The starting design is a 63-residue helical minibinder that lays its second and third helices against a PAS domain-containing protein from Rhodospirillales.

Target sequence: MVMAALEGIPDEVCTEVSFFCDYWQRLKGEAFLPSCATLDPLDFFVYLSRVFIAEGRTVDDLRIRLAGTTYRELYGFEITAKRIAELIPFEKRQDLLSSYARCLEEKKPVYEVSTMTWRERGSEVTYERILLPFGSAEQGVERILGFAQFYDSDGRKLFS

Starting binder sequence: KLSLEEAKEIFKELYSSFSYPDDDDFWEFLIRFAEFLKKNTSKDEEEFGPELTKELKEILKNQ

The two are predicted to dock like this:
């Protein structure tokens, strides 16, 4: 495993987050941002259940374009087309919307460790999440590719 | 339980049976197929995934 030295990303992240960081850097190359045209879901087929795509120009406009099946399981409903702001519980909004805002504004990957409620089970899960911006210098961020690894209360990986 | 070869044949049949007018339709197809495989194989992501990913790309390249 090769960890790319990305600003703001810890040296030790899970294998899957490391994969997405390396993927993003490879697609970006020397460009300002990797273009949306380079996204190929087959490149991360085995992780697809834990992937989502968000689109929007501002944090308030961000919506889930596509989401893997893990998110339906956790939220208890299909999250496609929902605004991201609607999906974040009130008490976590300052930190979590800040992460999306930084991704849009700084045009760089954003790593976050947090918790959420598995709705139908009433239990808390921990996640580590990477947000990866795609777009161009002319248009800014057009899509955010998100991936999250989930853990139960004992630290065991979920949904993998 | 499905073997890799059976999974490939199912992929080919399903992919050829539908149309994909935009990228979202193809993403939804892949999401559903990945979930189908997870439910119908005893192998985990590490054992099954990388080989299948390579083979699926080859199938699509030849379409």
């Amino acid at each position: 495993m090769v960890m790319a030295a990305l600003e703001g990303i810890p040296d030790e992240v899970c294998t899957e987050v490391s994969f997405f960081c390396d993927y993003w850097q490879r697609l970006k190359g020397e460009a300002f941002l990797p273009s949306c045209a380079t996204l190929d879901p087959l490149d991360f087929f085995v992780y697809l259940s834990r992937v989502f795509i968000a689109e929007g120009r501002t944090v308030d406009d961000l919506r889930i374009r596509l989401a893997g099946t893990t998110y339906r399981e956790l939220y208890g409903f299909e999250i496609t087309a929902k605004r991201i702001a609607e999906l974040i519980p009130f008490e976590k909004r300052q930190d979590l919307l800040s992460s999306y805002a930084r991704c849009l504004e700084e045009k760089k990957p954003v790593y976050e460790v947090s918790t959420m409620t598995w709705r139908e089970r009433g239990s808390e899960v921990t996640y580590e999440r990477i947000l990866l911006p795609f777009g161009s210098a002319e248009q800014g961020v057009e899509r955010i590719l998100g991936f999250a690894q989930f853990y139960d209360s004992d630290g065991r990986k979920l949904f993998s | 339980k499905l073997s890799l070869e059976e999974a490939k044949e199912i992929f080919k049949e399903l992919y050829s049976s539908f149309s994909y007018p935009d990228d979202d339709d193809f993403w939804e197809f892949l999401i559903r197929f990945a979930e189908f495989l997870k439910k119908n194989t005893s192998k985990d992501e590490e054992e099954f995934g990388p080989e299948l990913t390579k083979e699926l790309k080859e199938i699509l390249k030849n379409q």

All structures and effects on binding described here are computed, not measured.

On helix 2, the binder's Trp27 sits in a hydrophobic pocket formed by target Pro41, Phe44, Ile53 and Leu66. Binder Leu30, Phe33, Ala34, Leu37, Leu52 and Leu56 surround target Phe45, with Leu30 and Leu56 also reaching target Leu42. Around this core, binder Asp24, Glu45 and Lys57 form salt bridges with target Arg65, Arg50 and Asp43, respectively.

Each new design is made from the best so far, the reference, and compared with it. Swaps carry forward only when their design becomes the reference.

## Design 1

I31V/L56D is predicted to be deleterious. In the reference, binder Ile31 touches target Leu48 and Gly68, while binder Leu56 covers target Leu42 and Phe45. The variant cannot be placed reliably. A carboxylate against nonpolar side chains is a plausible cause, though the shorter valine may contribute.

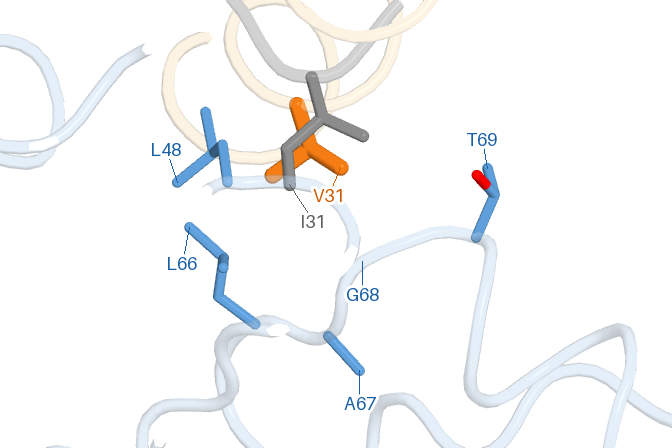
I31V beside target Leu48, Gly68 and Thr69, with the old side chain gray, the new one orange and target residues blue. Dashes in these pictures mark polar contacts in a single prediction; some don't hold up in repeat predictions, and the text doesn't count them.

## Design 2

W27Y/K57L is predicted to impair binding, and no dependable pose emerges. Tyrosine offers the binder's Trp27 site a smaller ring with a hydroxyl, while leucine cannot reproduce the salt bridge from binder Lys57 to target Asp43. Either could be responsible.

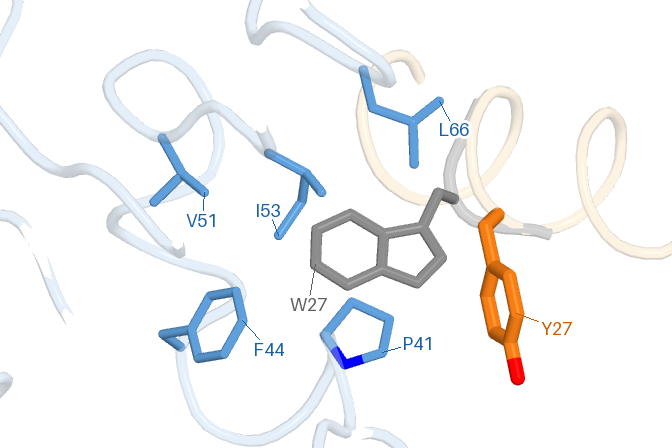
W27Y, overlaid on the reference pose, among target Pro41, Phe44, Ile53 and Leu66.

## Design 3

With L37F/K57L, the modelled interaction gets weaker. The binder's placement is uncertain, but phenylalanine may crowd target Phe45 where binder Leu37 fits. The charge that pairs with target Asp43 is again missing, which makes K57L a suspect without isolating it.

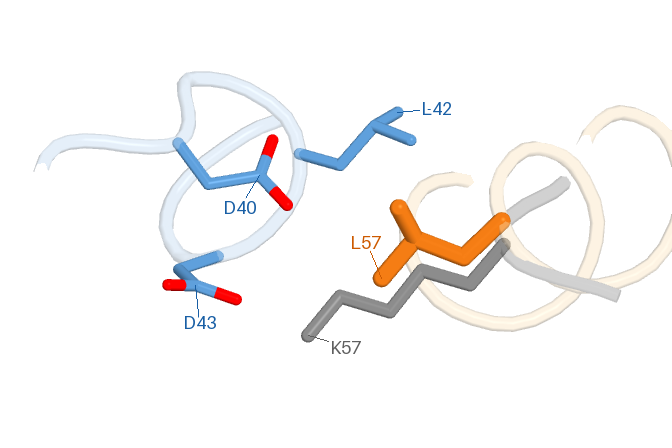
K57L, overlaid on the reference pose, near target Asp40, Leu42 and Asp43.

## Design 4

K38E/L56A is predicted to be harmful, leaving no well-defined complex. In the reference, binder Lys38 donates a hydrogen bond to the backbone of target Phe159, which a glutamate side chain cannot do. Alanine is also probably too short to replace binder Leu56 against target Leu42 and Phe45.

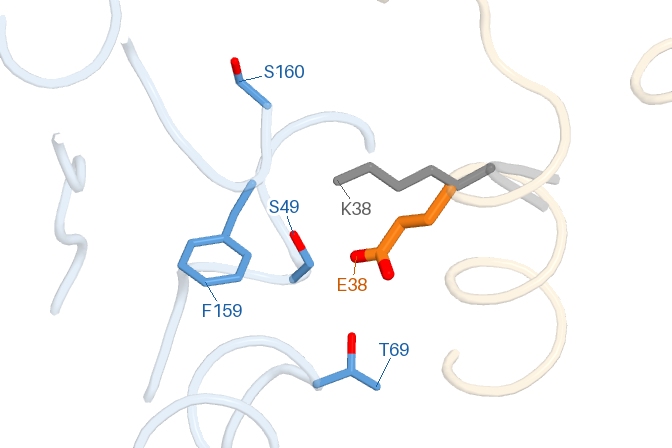
K38E, overlaid on the reference pose, near target Phe159 and Ser160.

## Design 5

D24E/K38V is predicted to be damaging. Glutamate keeps the charge of binder Asp24 but may meet target Arg65 at a poorer distance, and valine gives up the hydrogen bond to target Phe159. Without a trustworthy pose, both explanations remain tentative.

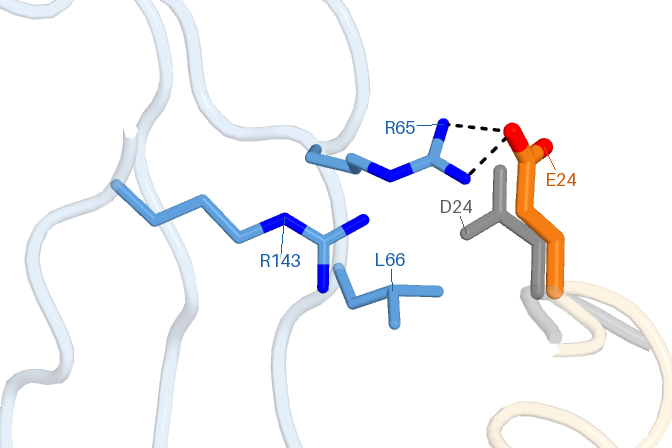
D24E beside target Arg65, Leu66 and Arg143.

## Design 6

W27F/L56M is predicted to be highly beneficial, and this design becomes the reference. Binder Phe27 keeps the tryptophan's pocket contacts and adds target Leu48. Binder Met56 covers target Leu42 and Phe45 as leucine does, but its flexible, unbranched chain may fit them more closely.

Elsewhere, binder Asp24 gains a salt bridge to target Arg143 and binder Phe26 reaches target Leu42, while the touch on target Gly68 and the hydrogen bond to target Phe159 disappear. The gain cannot be assigned to either swap alone.

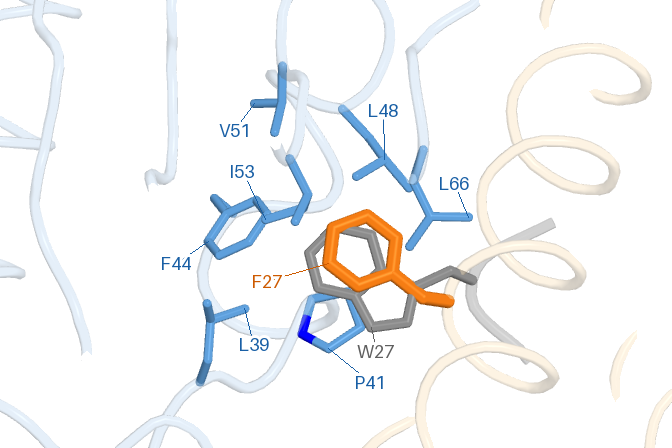
W27F among target Pro41, Phe44, Leu48, Ile53 and Leu66.

## Design 7

The modelled interaction gets stronger with F27W/E35D, and both swaps carry forward. The restored tryptophan touches the same target residues as phenylalanine, including Leu48. Binder Asp35 stays against target Thr69 but lacks the salt bridge that Glu35 makes to target Arg72 in the preceding reference.

Binder Glu28 now meets target Leu66, while the contacts just gained by binder Asp24 and Phe26 lapse. These exchanges do not clearly explain the improvement.

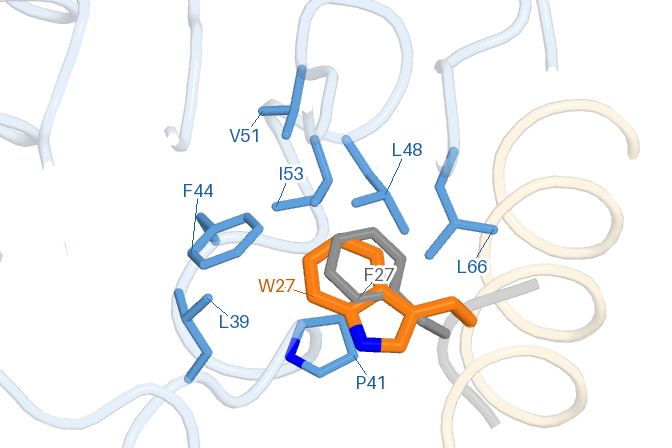
F27W among target Pro41, Phe44, Leu48, Ile53 and Leu66.

## Design 8

A34Q/G49L is predicted to be advantageous and gives the new reference. Binder Gln34 retains alanine's contact with target Phe45 and adds hydrogen bonds to the backbone of target Phe45 and Val46. On helix 3, binder Leu49 rests against target Val46, which glycine only grazes. The swaps thus engage one stretch of the target through both polar backbone and nonpolar side chain, and either may help.

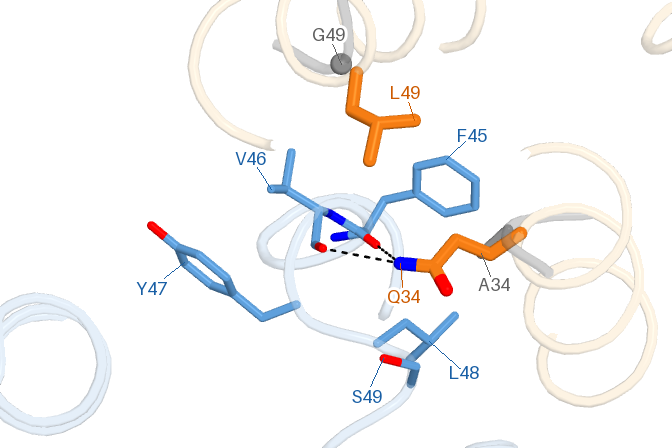
A34Q/G49L beside target Phe45, Val46 and Tyr47.

## Design 9

F26L/L30K is predicted to be deleterious. Binder Phe26 lies against target Pro41 and Leu42, whereas leucine there finds no lasting partner. Binder Lys30 keeps Leu30's contacts with those two residues and forms a salt bridge to target Asp40, but leaves target Phe45. The new ion pair apparently fails to offset the lost aromatic packing, the cost of a charge beside a nonpolar patch, or both.

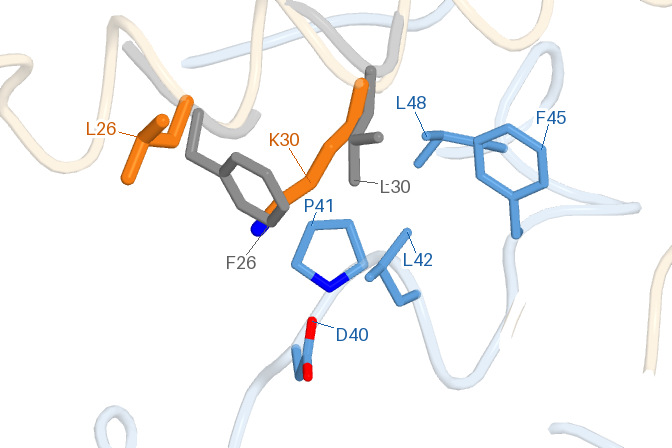
F26L/L30K near target Asp40, Pro41, Leu42 and Phe45.

## Design 10

W27F/T53A is predicted to be neutral, so the reference stands. Binder Phe27 misses target Leu39, which the reference's tryptophan reaches, but holds the rest of the pocket, and binder Asp24 regains target Arg143. Binder Ala53 still touches target Phe45, suggesting that threonine's hydroxyl is dispensable.

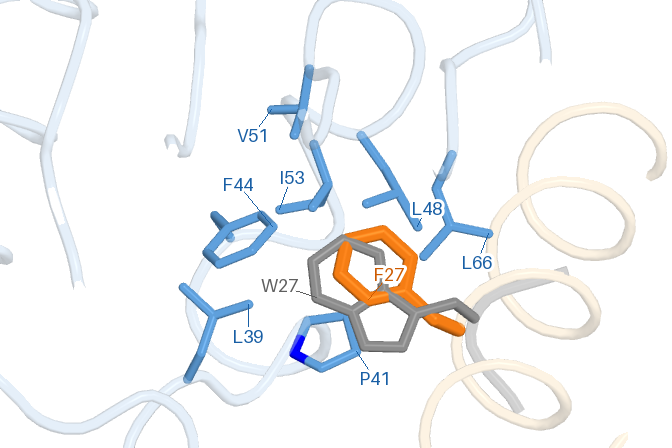
W27F among target Leu39, Pro41, Phe44 and Leu66.

## Design 11

W27F/L30A is predicted to be tolerated, without displacing the reference. Phenylalanine again occupies the pocket, while binder Ala30 keeps target Pro41 and loses target Leu42 and Phe45. New contacts from binder Thr53 to target Leu42 and binder Gln34 to target Leu48 may compensate. Reduced packing at position 30 therefore seems insufficient to explain design 9.

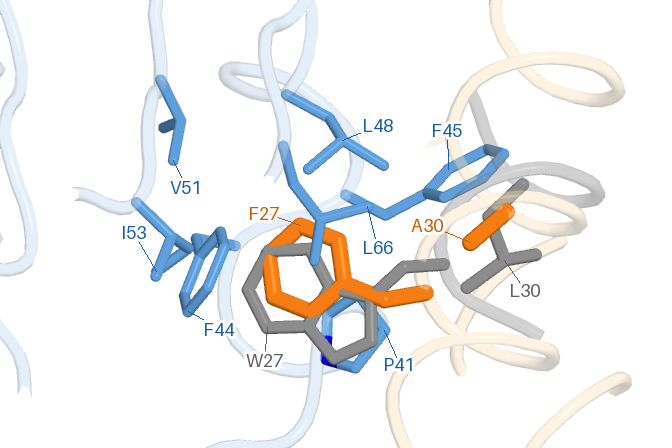
W27F/L30A beside target Pro41, Phe44, Phe45 and Leu48.

## Design 12

With Q34M/M56Q, the modelled interaction gets much weaker, and the binder has no reliable placement. Methionine cannot make binder Gln34's hydrogen bonds to the target backbone, and glutamine at binder position 56 offers a polar amide to target Leu42 and Phe45. The two side chains are similar in size, so misplaced polarity is the likely problem.

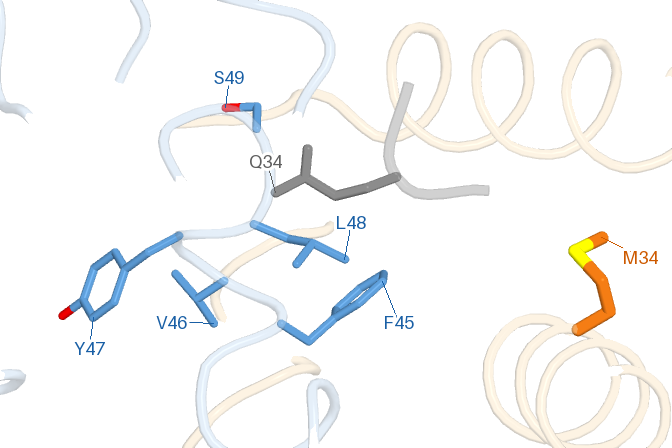
Q34M, overlaid on the reference pose, beside target Phe45 and Val46.

## Design 13

W27F/E45V is predicted to be harmless, and the reference is unchanged. Binder Phe27 again keeps the pocket except for target Leu39. In the binder's loop, valine abandons Glu45's salt bridge to target Arg50 and its contacts with target Val46, Tyr47 and Ser160. It also removes a negative charge near target Glu16, which may balance those losses.

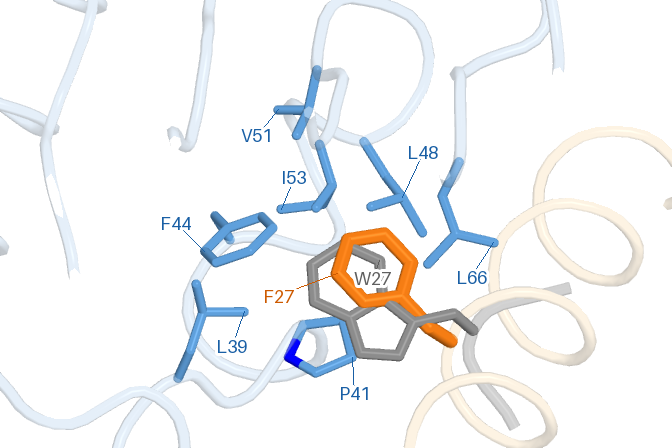
W27F among target Leu39, Phe44, Ile53 and Leu66.

## Design 14

D35F/M56Y is predicted to be severely damaging. Binder Phe35 still meets target Thr69, and binder Tyr56 still meets target Leu42 and Phe45. However, binder Phe33 loses target Phe45, and binder Asp24 loses target Leu66. The bulky rings may disturb their neighbours' fit, though these modest changes hardly explain so large an effect.

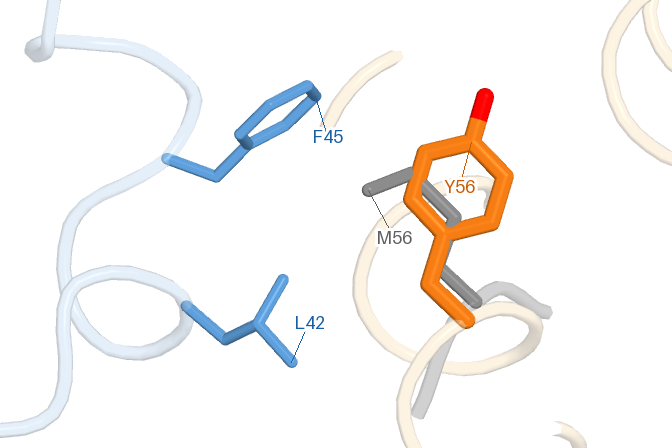
M56Y against target Leu42 and Phe45.

## Design 15

W27F/E28L is predicted to be neutral and is not carried forward. Binder Phe27 behaves as before, and binder Leu28 touches target Leu66 just as glutamate does. That contact appears not to depend on charge.

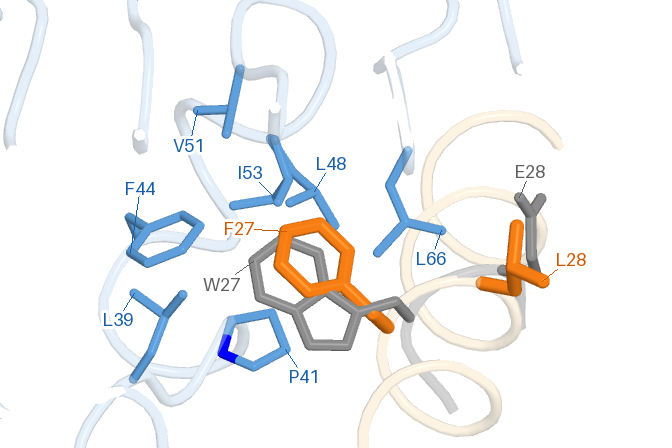
W27F/E28L near target Phe44, Leu48, Ile53 and Leu66.

## Design 16

F33L/E45A is predicted to impair binding. Binder Leu33 still touches target Phe45, but binder Ala45 loses the glutamate's contacts, including target Arg50. Binder Phe26 also leaves target Leu42, while binder Tyr20 and Pro21 pick up target Asp40. Because design 13 tolerates losing Glu45, the missing aromatic ring is the likelier cause, although alanine and valine need not behave alike.

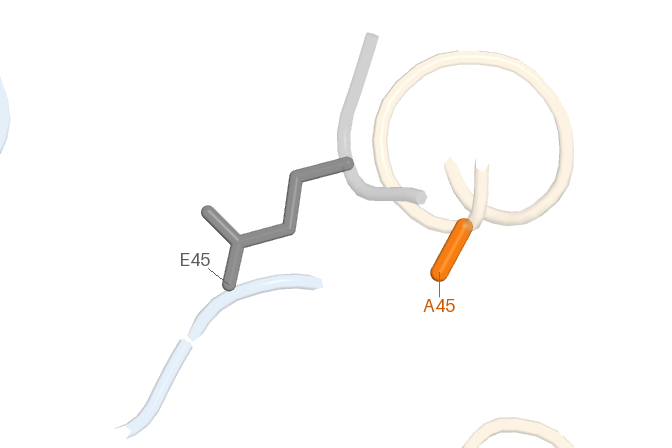
E45A, with the earlier binder overlaid on the new pose and no target residue close enough to draw.

## What the target wants

Design 8 is the best overall, differing from the start by A34Q/E35D/G49L/L56M. Its predicted binding is far better, and its interface is modelled with confidence.

Final binder sequence: KLSLEEAKEIFKELYSSFSYPDDDDFWEFLIRFQDFLKKNTSKDEEEFLPELTKEMKEILKNQ

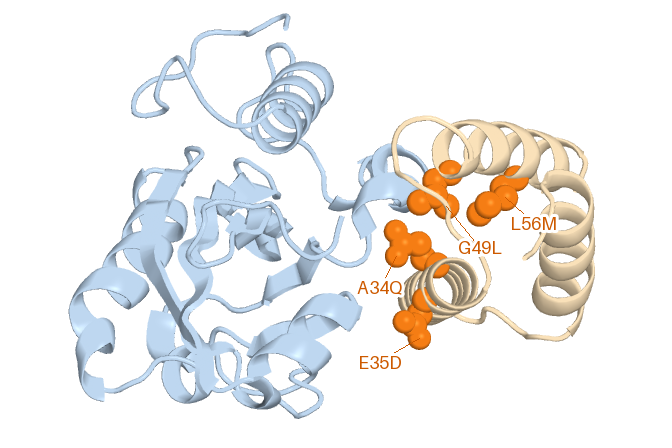
The final complex, with the target pale blue, the binder pale orange and side chains changed from the start as orange spheres.

Since all swaps come in pairs, preferences at single positions are inferences. The predictions favor tryptophan or phenylalanine at binder position 27, in the pocket lined by target Pro41, Phe44, Leu48, Ile53 and Leu66. Around target Leu42 and Phe45, they favor binder aromatics at 26 and 33 and a flexible, nonpolar methionine at 56. Beside this core, they favor binder Gln34 bonding to the target backbone together with binder Leu49 covering target Val46.

The salt bridges of binder Asp24 and Lys57 appear worth keeping, while binder positions 28, 30, 45 and 53 accept certain nonpolar replacements. The predictions chiefly argue against a charged, polar, very small or bulky aromatic residue at binder position 56, and more tentatively against tyrosine at 27, lysine at 30 and phenylalanine at 35 or 37.